# Design review: a three-helix-face minibinder against a MazF-family toxin

The surface this binder covers has two characters. One side is basic, with lysines and arginines crowded together on strands and loops. The other is greasier, built from a short helix, a proline and a few aromatic and aliphatic side chains. A flexible loop borders the basic side.

The target is the MazF-family toxin component of a toxin-antitoxin system from Lactobacillaceae; toxins of this family typically cut RNA. The binder is an 82-residue minibinder. All structures and outcomes here were computed, not measured, and any of the predicted binding effects may be mistaken.

Target sequence: MKIENTDIVYAYVRFSDKSGGKSRPVLIFQMPGYPLIAYKITSRYDNKPDYLKRVFYEIKHWQEAGLRKKSWVDTAFKIDMNRLQIVSIFGQLHIEDVIGLRDFINQL

Starting binder sequence: QSLFTADERRRLREIRREFRDEVRELIRRARSGESLADVFQWFIETVGKAVSSKLASIPSLAKEDDPDERVEQFAAAALAEQ

Here is the predicted structure of the unmutated complex.
Amino acid sequence: MKIENTDIVYAYVRFSDKSGGKSRPVLIFQMPGYPLIAYKITSRYDNKPDYLKRVFYEIKHWQEAGLRKKSWVDTAFKIDMNRLQIVSIFGQLHIEDVIGLRDFINQL
Amino acid sequence: QSLFTADERRRLREIRREFRDEVRELIRRARSGESLADVFQWFIETVGKAVSSKLASIPSLAKEDDPDERVEQFAAAALAEQ
């Protein structure tokens, strides 16, 4: 299974303290000039501190990307690729969201 | 209006005091313009296990089964209090 930039995948993500892990949607994403990493995707926005909401990118075309709910990219939650076990590919981020997310990250 | 009850805010203040030096450094790095992702990664790597253990006593955070998400929310709340 080949994983590419802008893929949205379902992956088992090991917790950083190695206490366990959780399967969740993540975005495989590469900013120009940087390595490929994963970002946490969440559908839980309203219960987050306002400071975090400022760095949550709202995915505009989440349905076309294979997500089942309105979802956000938590740009402060980077996940090293070595912490992932890929289960399946949901789809790819829509091109308008690729551009939008890149611009969002560059303006932080 | 508030994400946390008064009792939870009291407990969060106690935890912030326990990790005062690391919280001060978190705030300093965030204020110096370092990316939030890098600052949170540093904080989680430095004290995340210990902080997450304490946060398990706070009901609103304990329902989150990902310890990294608990610590992320704690760090963000600490930055918001500056």

In the starting model, binder Asp65, Asp68, Glu69 and Glu72 paired with target Lys22, Arg83, Arg24 and Lys40, while Glu64 paired with Arg44. Binder Leu36, Phe40, Ala76 and Leu79 covered the greasy side around target Pro49, Tyr51, Leu52, Val55 and Ala76. Each variant below was built from the parent sequence, meaning the best design so far. Mutations were carried forward only when the variant was predicted to bind better.

## 1. F40H

F40H is worth a look, because it was predicted to impair binding to the target. Binder Phe40, on helix 2, lay against target Leu52 and Ala76. His40 kept only a faint touch on both. The likely reason is polarity: histidine is a poorer match than phenylalanine for a greasy patch.

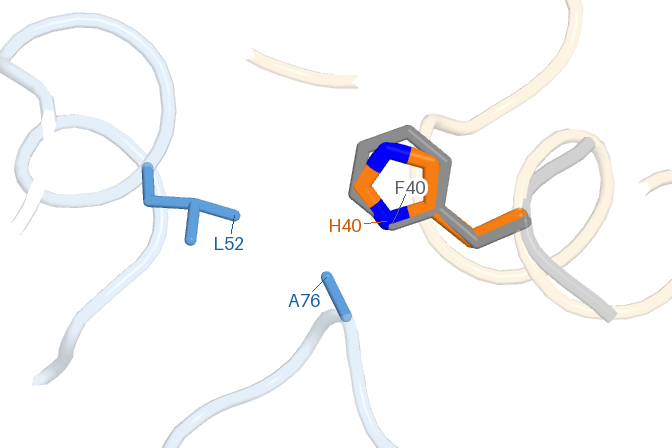
F40H in close-up, with the old side chain in gray, the new one in orange and target Leu52 and Ala76 in blue. Here and below, any dashes link polar atoms that lie close in one sampled model; a bond that most other predictions lack is treated as absent in the text.

## 2. L36F, E72A, A76E

Predicted annotation for L36F, E72A and A76E together: strongly affinity-reducing. In the parent sequence, Leu36 covered target Tyr51 and Val55, Glu72 paired with Lys40, and Ala76 sat on Pro49 and Leu52. The variant's model was too uncertain to show what replaced those contacts. Losing a negative charge opposite Lys40 and placing one on a greasy patch may both have hurt, but the three effects can't be separated.

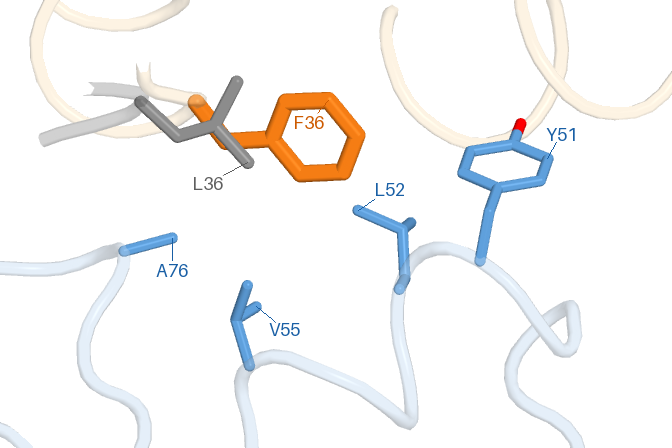
L36F beside target Tyr51, Leu52, Val55 and Ala76.

## 3. K49Y, E64N

K49Y and E64N, applied to this binder, yielded a much looser predicted binder of the target. Tyr49, late in helix 2, still met target Asp17, as Lys49 had. Asn64, in the loop before helix 4, held nothing steadily, whereas Glu64 had formed a salt bridge with Arg44. That lost charge pairing may have contributed, though neither mutation was tested alone.

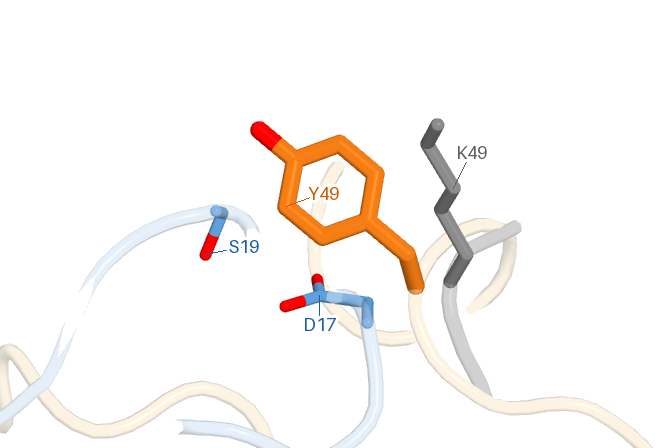
K49Y beside target Asp17 and Ser19.

## 4. A37L, A76G, Q82E

In this binder, A37L, A76G and Q82E together were predicted to leave binding about unchanged, so none was carried forward. Leu37 exchanged the old contacts with target Ala76 and Lys78 for Val55, Thr75, Ile105 and Leu108. Gly76 kept only a slight hold on the Pro49 and Leu52 area. Residue 82, at the tail, touched nothing steadily before or after. A larger greasy contact at 37 may have offset the smaller one at 76.

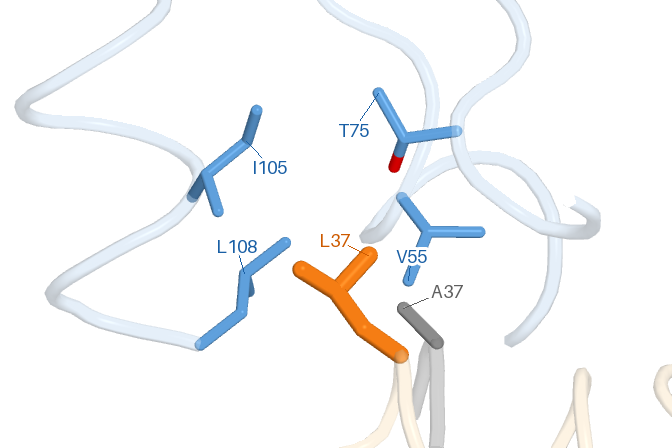
A37L beside target Val55, Thr75, Ile105 and Leu108, with the old binder laid onto the new model.

## 5. P67N

The P67N variant was built from the parent sequence. Toward the target, it was predicted to be by far the weaker binder. Pro67, at the start of helix 4, rested on target Phe15. Asn67 kept that contact and added hydrogen bonds to Asp17 and Ser19. Meanwhile, Ala37 on helix 2 lost its contacts with target Ala76 and Lys78. The local gains don't explain the large drop; they show only that extra polar contacts were no guarantee of tighter predicted binding.

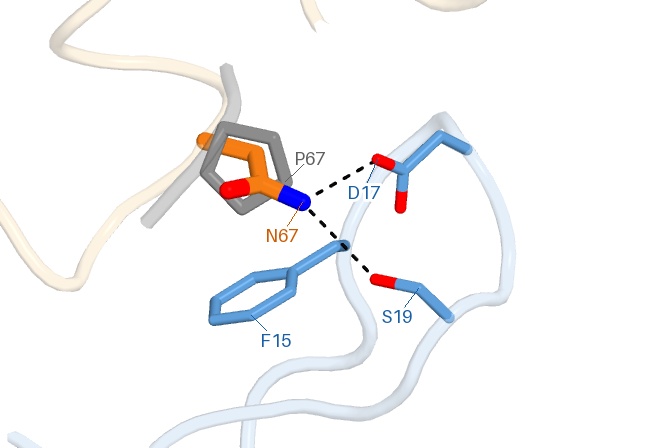
P67N beside target Phe15, Asp17 and Ser19.

## 6. L79F

For the binder carrying L79F, the association with the target was predicted to be strongly disfavored relative to the parent sequence. Leu79, on helix 4, sat against target Tyr51, and Phe79 did too. Around it, however, Glu72 lost its salt bridge with Lys40 and Ala80 lost its contact with Tyr51. The bulkier ring may have been too large for this spot.

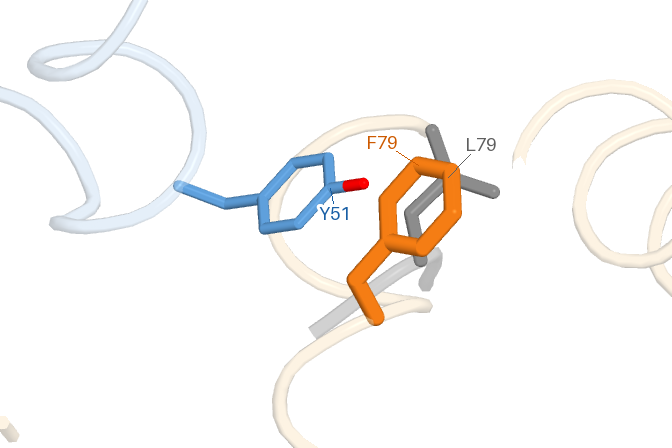
L79F beside target Tyr51.

## 7. I44H, E69Q

The pair I44H and E69Q is worth a look, because it was predicted to impair binding severely. Ile44 had only grazed target Ser16, and His44 made no steady contact. The larger change was on helix 4: Glu69 had paired with both Arg24 and Lys40, while Gln69 kept a hydrogen bond to Lys40 and leaned on Phe77. Loss of negative charge facing a basic patch is a plausible cause, although I44H was never separated from it.

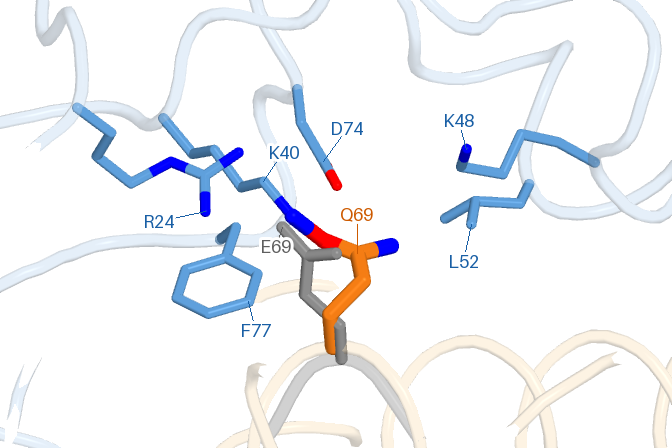
E69Q beside target Arg24, Lys40, Lys48, Leu52, Asp74 and Phe77.

## 8. D66E

Predicted annotation for D66E: strongly affinity-reducing. Asp66, in the loop leading into helix 4, rested on target Phe15. Glu66 kept that contact, reached Lys22 and formed a salt bridge with Arg24. Nearby, Glu72 lost its salt bridge with Lys40. Charge was unchanged, so the longer side chain may be what fitted poorly, but the new contacts alone would not have forecast this result.

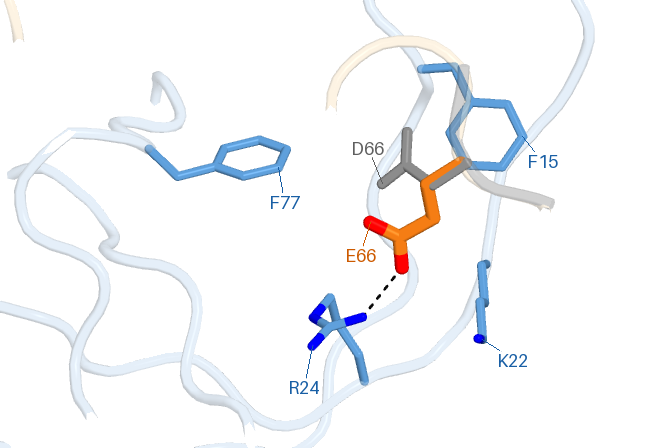
D66E beside target Phe15, Lys22, Arg24 and Phe77.

## 9. D66K, L79Y

D66K and L79Y, applied together to this binder, yielded a far looser predicted binder of the target. The parent sequence had Asp66 on target Phe15 and Leu79 on Tyr51. The variant's model gave no trustworthy view of the new contacts. A positive lysine near target Lys22 and Arg24 would be expected to meet repulsion, but the share due to each mutation is unknown.

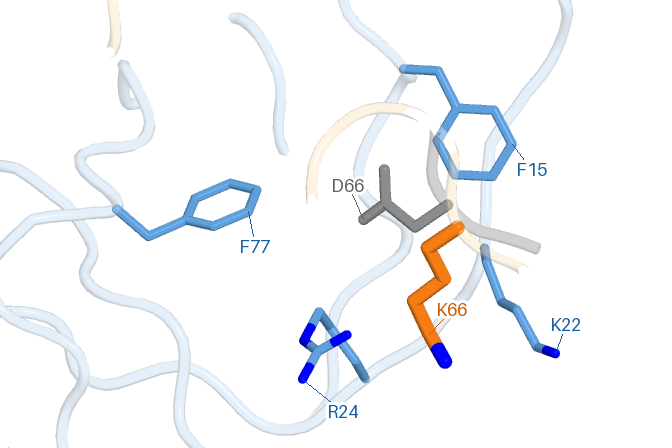
D66K beside target Phe15, Lys22, Arg24 and Phe77.

## 10. E69K, E72I, L79A

In this binder, E69K, E72I and L79A together were predicted to reduce binding sharply. Glu69 and Glu72 had both formed salt bridges to target Lys40, with Glu69 also pairing with Arg24, and Leu79 had covered Tyr51. The new arrangement could not be modelled reliably. Removing two negative charges and adding a positive one beside basic residues probably worked against the complex, with L79A an unresolved further factor.

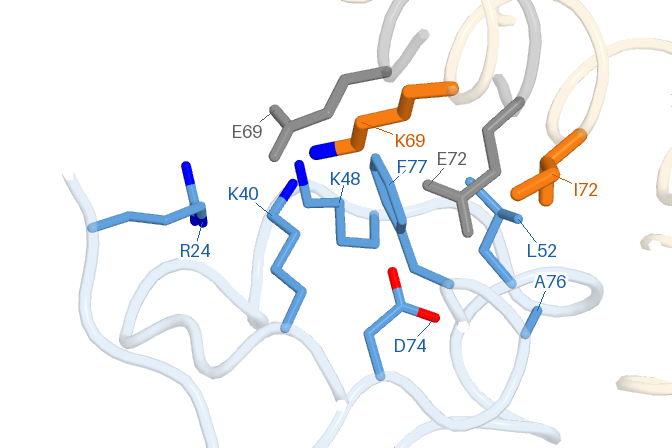
E69K and E72I beside target Arg24, Lys40, Lys48, Leu52, Asp74, Ala76 and Phe77.

## 11. A37N, Q73Y, A80E

The variant with A37N, Q73Y and A80E was built from the parent sequence. Toward the target, it was predicted to be the stronger binder, and it became the new parent. Asn37 moved from target Ala76 and Lys78 to Leu108. Tyr73 stayed on Pro49, as Gln73 had been. Glu80 reached Pro49, Asp50 and Tyr51, with its side chain hydrogen-bonding to the backbone of the last two. Those added polar contacts may have helped, even though Glu72 lost its Lys40 salt bridge. The three mutations were not tested apart.

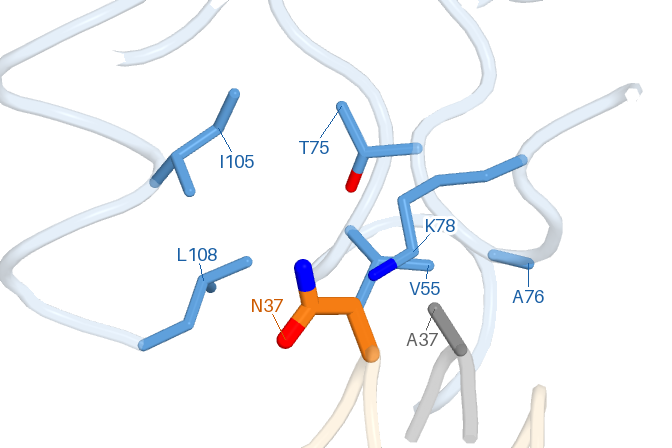
A37N beside target Val55, Thr75, Ala76, Lys78, Ile105 and Leu108.

## 12. S35P

For the binder carrying S35P, the association with the target was predicted to be favored over the parent sequence, and the mutation was kept. Residue 35 lies in the loop just before helix 2. Ser35 touched target Leu108, and Pro35 touched it too. A less polar side chain may simply suit leucine better. The gain came despite Glu80 now sitting close to the like-charged Asp50.

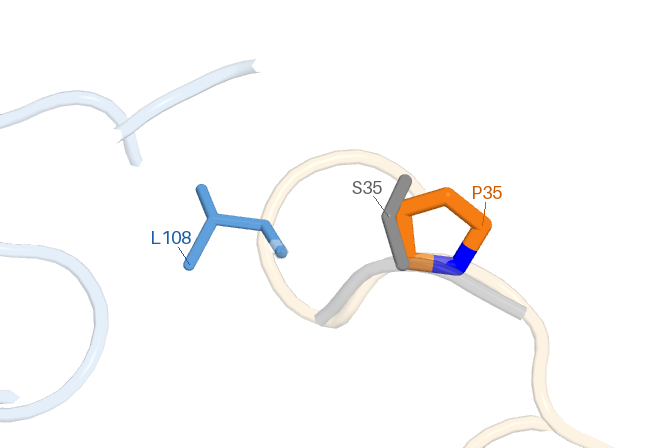
S35P beside target Leu108.

## 13. P35W, D68S, A76R

The trio P35W, D68S and A76R is worth a look, because it was predicted to impair binding severely. In the parent sequence, Pro35 met target Leu108, Asp68 paired with Arg83 and hydrogen-bonded to Ser16, and Ala76 nestled against Pro49, Tyr51 and Leu52. The new contacts could not be read with confidence. Loss of the charge facing Arg83 is one possible cause; bulk at 76 is another.

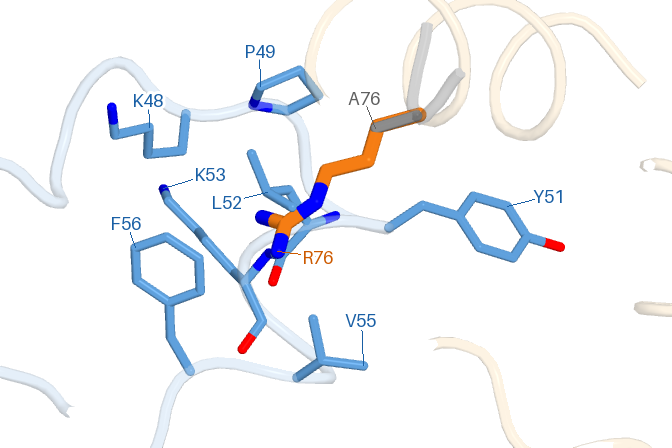
A76R, laid onto the earlier design's model, beside target Lys48, Pro49, Tyr51, Leu52, Lys53, Val55 and Phe56.

## 14. L3K

Predicted annotation for L3K: affinity-neutral, and the parent sequence stood. Leu3, in the loop near the binder's start, touched only target Asn47, and Lys3 grazed it. With so little contact to begin with, there was probably little to lose.

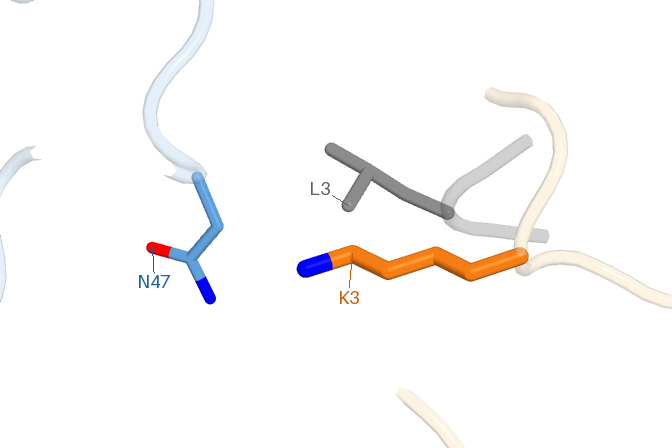
L3K beside target Asn47.

## 15. L3I, L36W, E69N

L3I, L36W and E69N, applied together to this binder, yielded a much looser predicted binder of the target. Ile3 lost the touch on target Asn47. Trp36 stayed on Tyr51 and Arg54 but left Val55. Asn69 replaced a salt bridge to Arg24 with a hydrogen bond to Lys40. Elsewhere, Gln41 lost its backbone hydrogen bond with target Ala76. The lost charge at 69 may have mattered, but so may the bulk at 36.

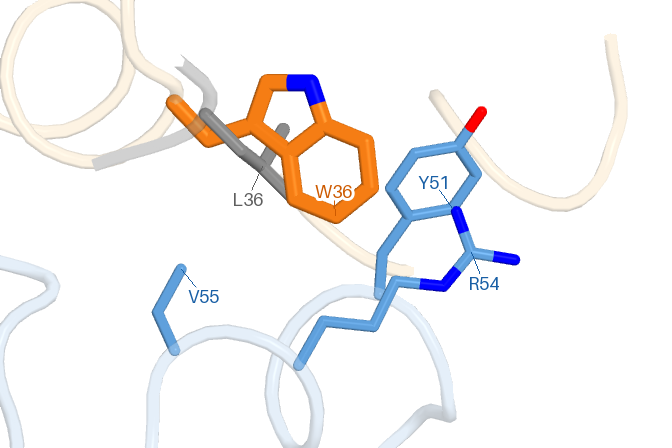
L36W beside target Tyr51, Arg54 and Val55.

## 16. E64R, D66V, E69R

In this binder, E64R, D66V and E69R together were predicted to reduce binding sharply. Glu64 had only brushed target Lys22. Asp66, though, formed salt bridges with Arg24 and Lys40, and Glu69 formed one with Arg24. No dependable contacts could be assigned to the replacements. Trading three acidic residues for two basic ones and a neutral one probably set like charges against the basic patch.

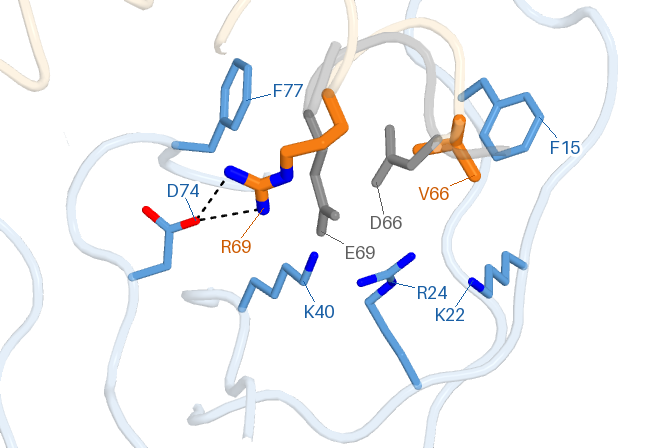
E69R and D66V beside target Phe15, Lys22, Arg24, Lys40, Asp74 and Phe77.

## 17. L3I, L36W

The variant with L3I and L36W was built from the parent sequence. Toward the target, it was predicted to be by far the weaker binder. Trp36 held Tyr51 and Val55 and gained Ala76, but lost Arg54. Pro35 and Asn37, its neighbors, both lost Leu108. Tryptophan's size may have disturbed this stretch. Glu69 was intact here, so E69N was not needed for a large drop; L3I and L36W remain unseparated.

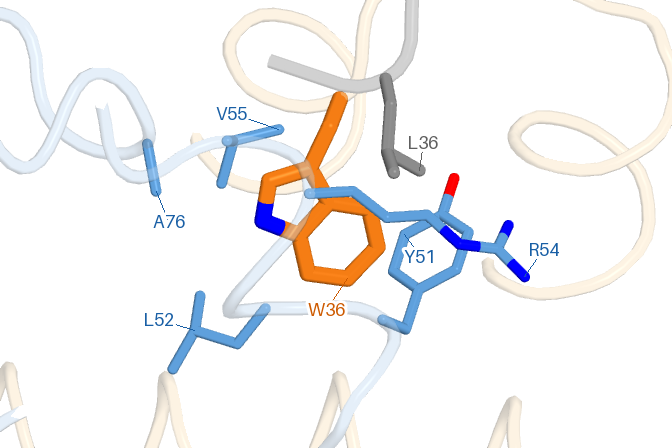
L36W beside target Tyr51, Leu52, Arg54, Val55 and Ala76.

## 18. K49P, E64L

For the binder carrying K49P and E64L, the association with the target was predicted to be favored over the parent sequence, and both mutations were carried forward. Neither new side chain touched the target steadily: Lys49 had met Asp17, and Glu64 had only brushed Lys22. Leu3 regained Pro49, and Asp68 added contacts with Ser16. These indirect changes don't clearly explain the gain, nor which mutation produced it.

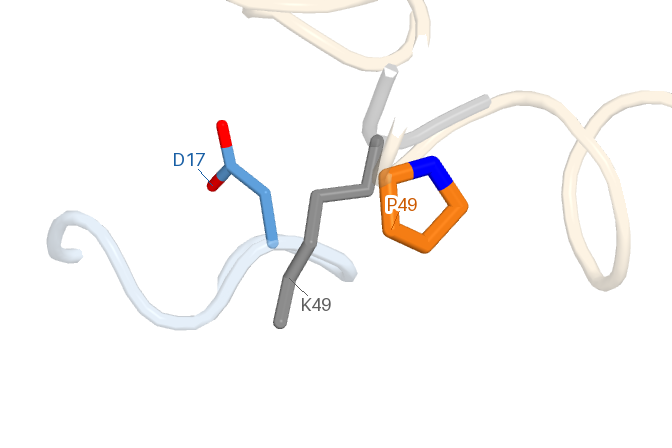
K49P beside target Asp17.

## 19. A76Y

A76Y is worth a look, because it was predicted to impair binding severely. Ala76 fitted against target Pro49, Tyr51 and Leu52. The variant's model was too unsure to place Tyr76. A large ring in a spot filled by a small methyl group probably had too little room.

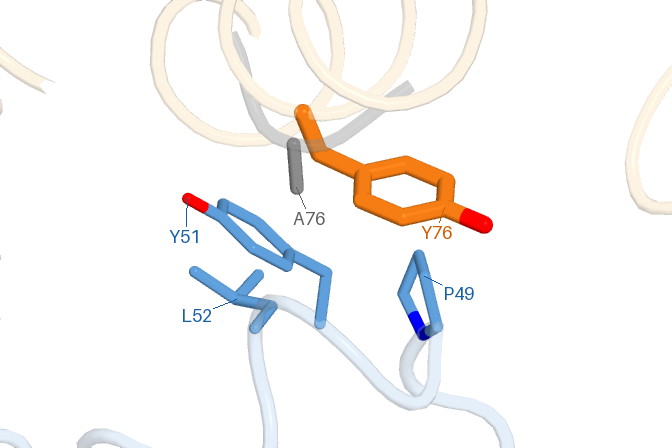
A76Y beside target Pro49, Tyr51 and Leu52.

## The final design

The best design was the parent sequence as it stood after K49P and E64L, also carrying A37N, Q73Y, A80E and S35P. It was predicted to bind far better than the starting binder.

Final binder sequence: QSLFTADERRRLREIRREFRDEVRELIRRARSGEPLNDVFQWFIETVGPAVSSKLASIPSLAKLDDPDERVEYFAAAALEEQ

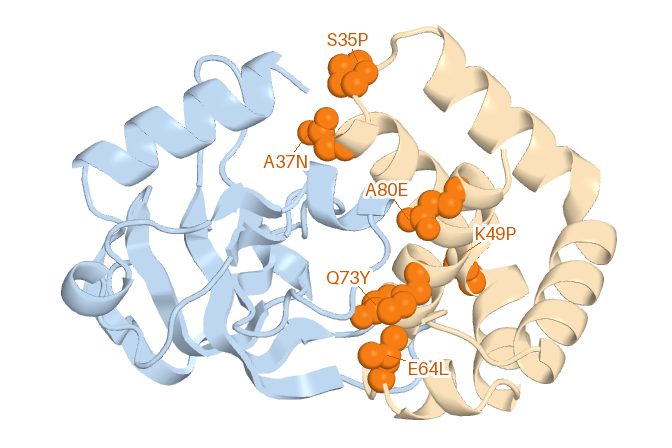
The final complex, with the target in pale blue, the binder in pale orange and the side chains that differ from the start as orange spheres.

## What this target wants from a binder

The predictions favor negative charge against the basic patch. In the final model, Asp66 paired with target Arg24 and Lys40, Asp68 with Arg83, Glu69 with Lys48, and Glu72 with Lys40. Every group of mutations that removed charge at 66, 68, 69 or 72 was predicted to bind far worse, though none isolated a single loss. Length mattered too: Asp66 alone changed to glutamate was strongly disfavored.

On the greasy side, they favor phenylalanine at 40, leucine at 79 and a small residue at 76. Single mutations to histidine, phenylalanine and tyrosine, respectively, were all unfavorable. Leucine at 36 also looks preferable to phenylalanine or tryptophan, but those were tried only in combination. Proline suits position 67, where asparagine failed despite new hydrogen bonds, and position 35, beside target Leu108.

Tyr73 and Glu80 gave helix 4 extra hold around target Asn47 to Tyr51, but their credit is shared with Asn37. Position 3 tolerated lysine. Positions 49 and 64 improved as proline and leucine but not as tyrosine and asparagine, for reasons the contacts leave open.

The predictions advise against positive charge facing the basic patch, bulk at 76, and judging a mutation by its new contacts alone.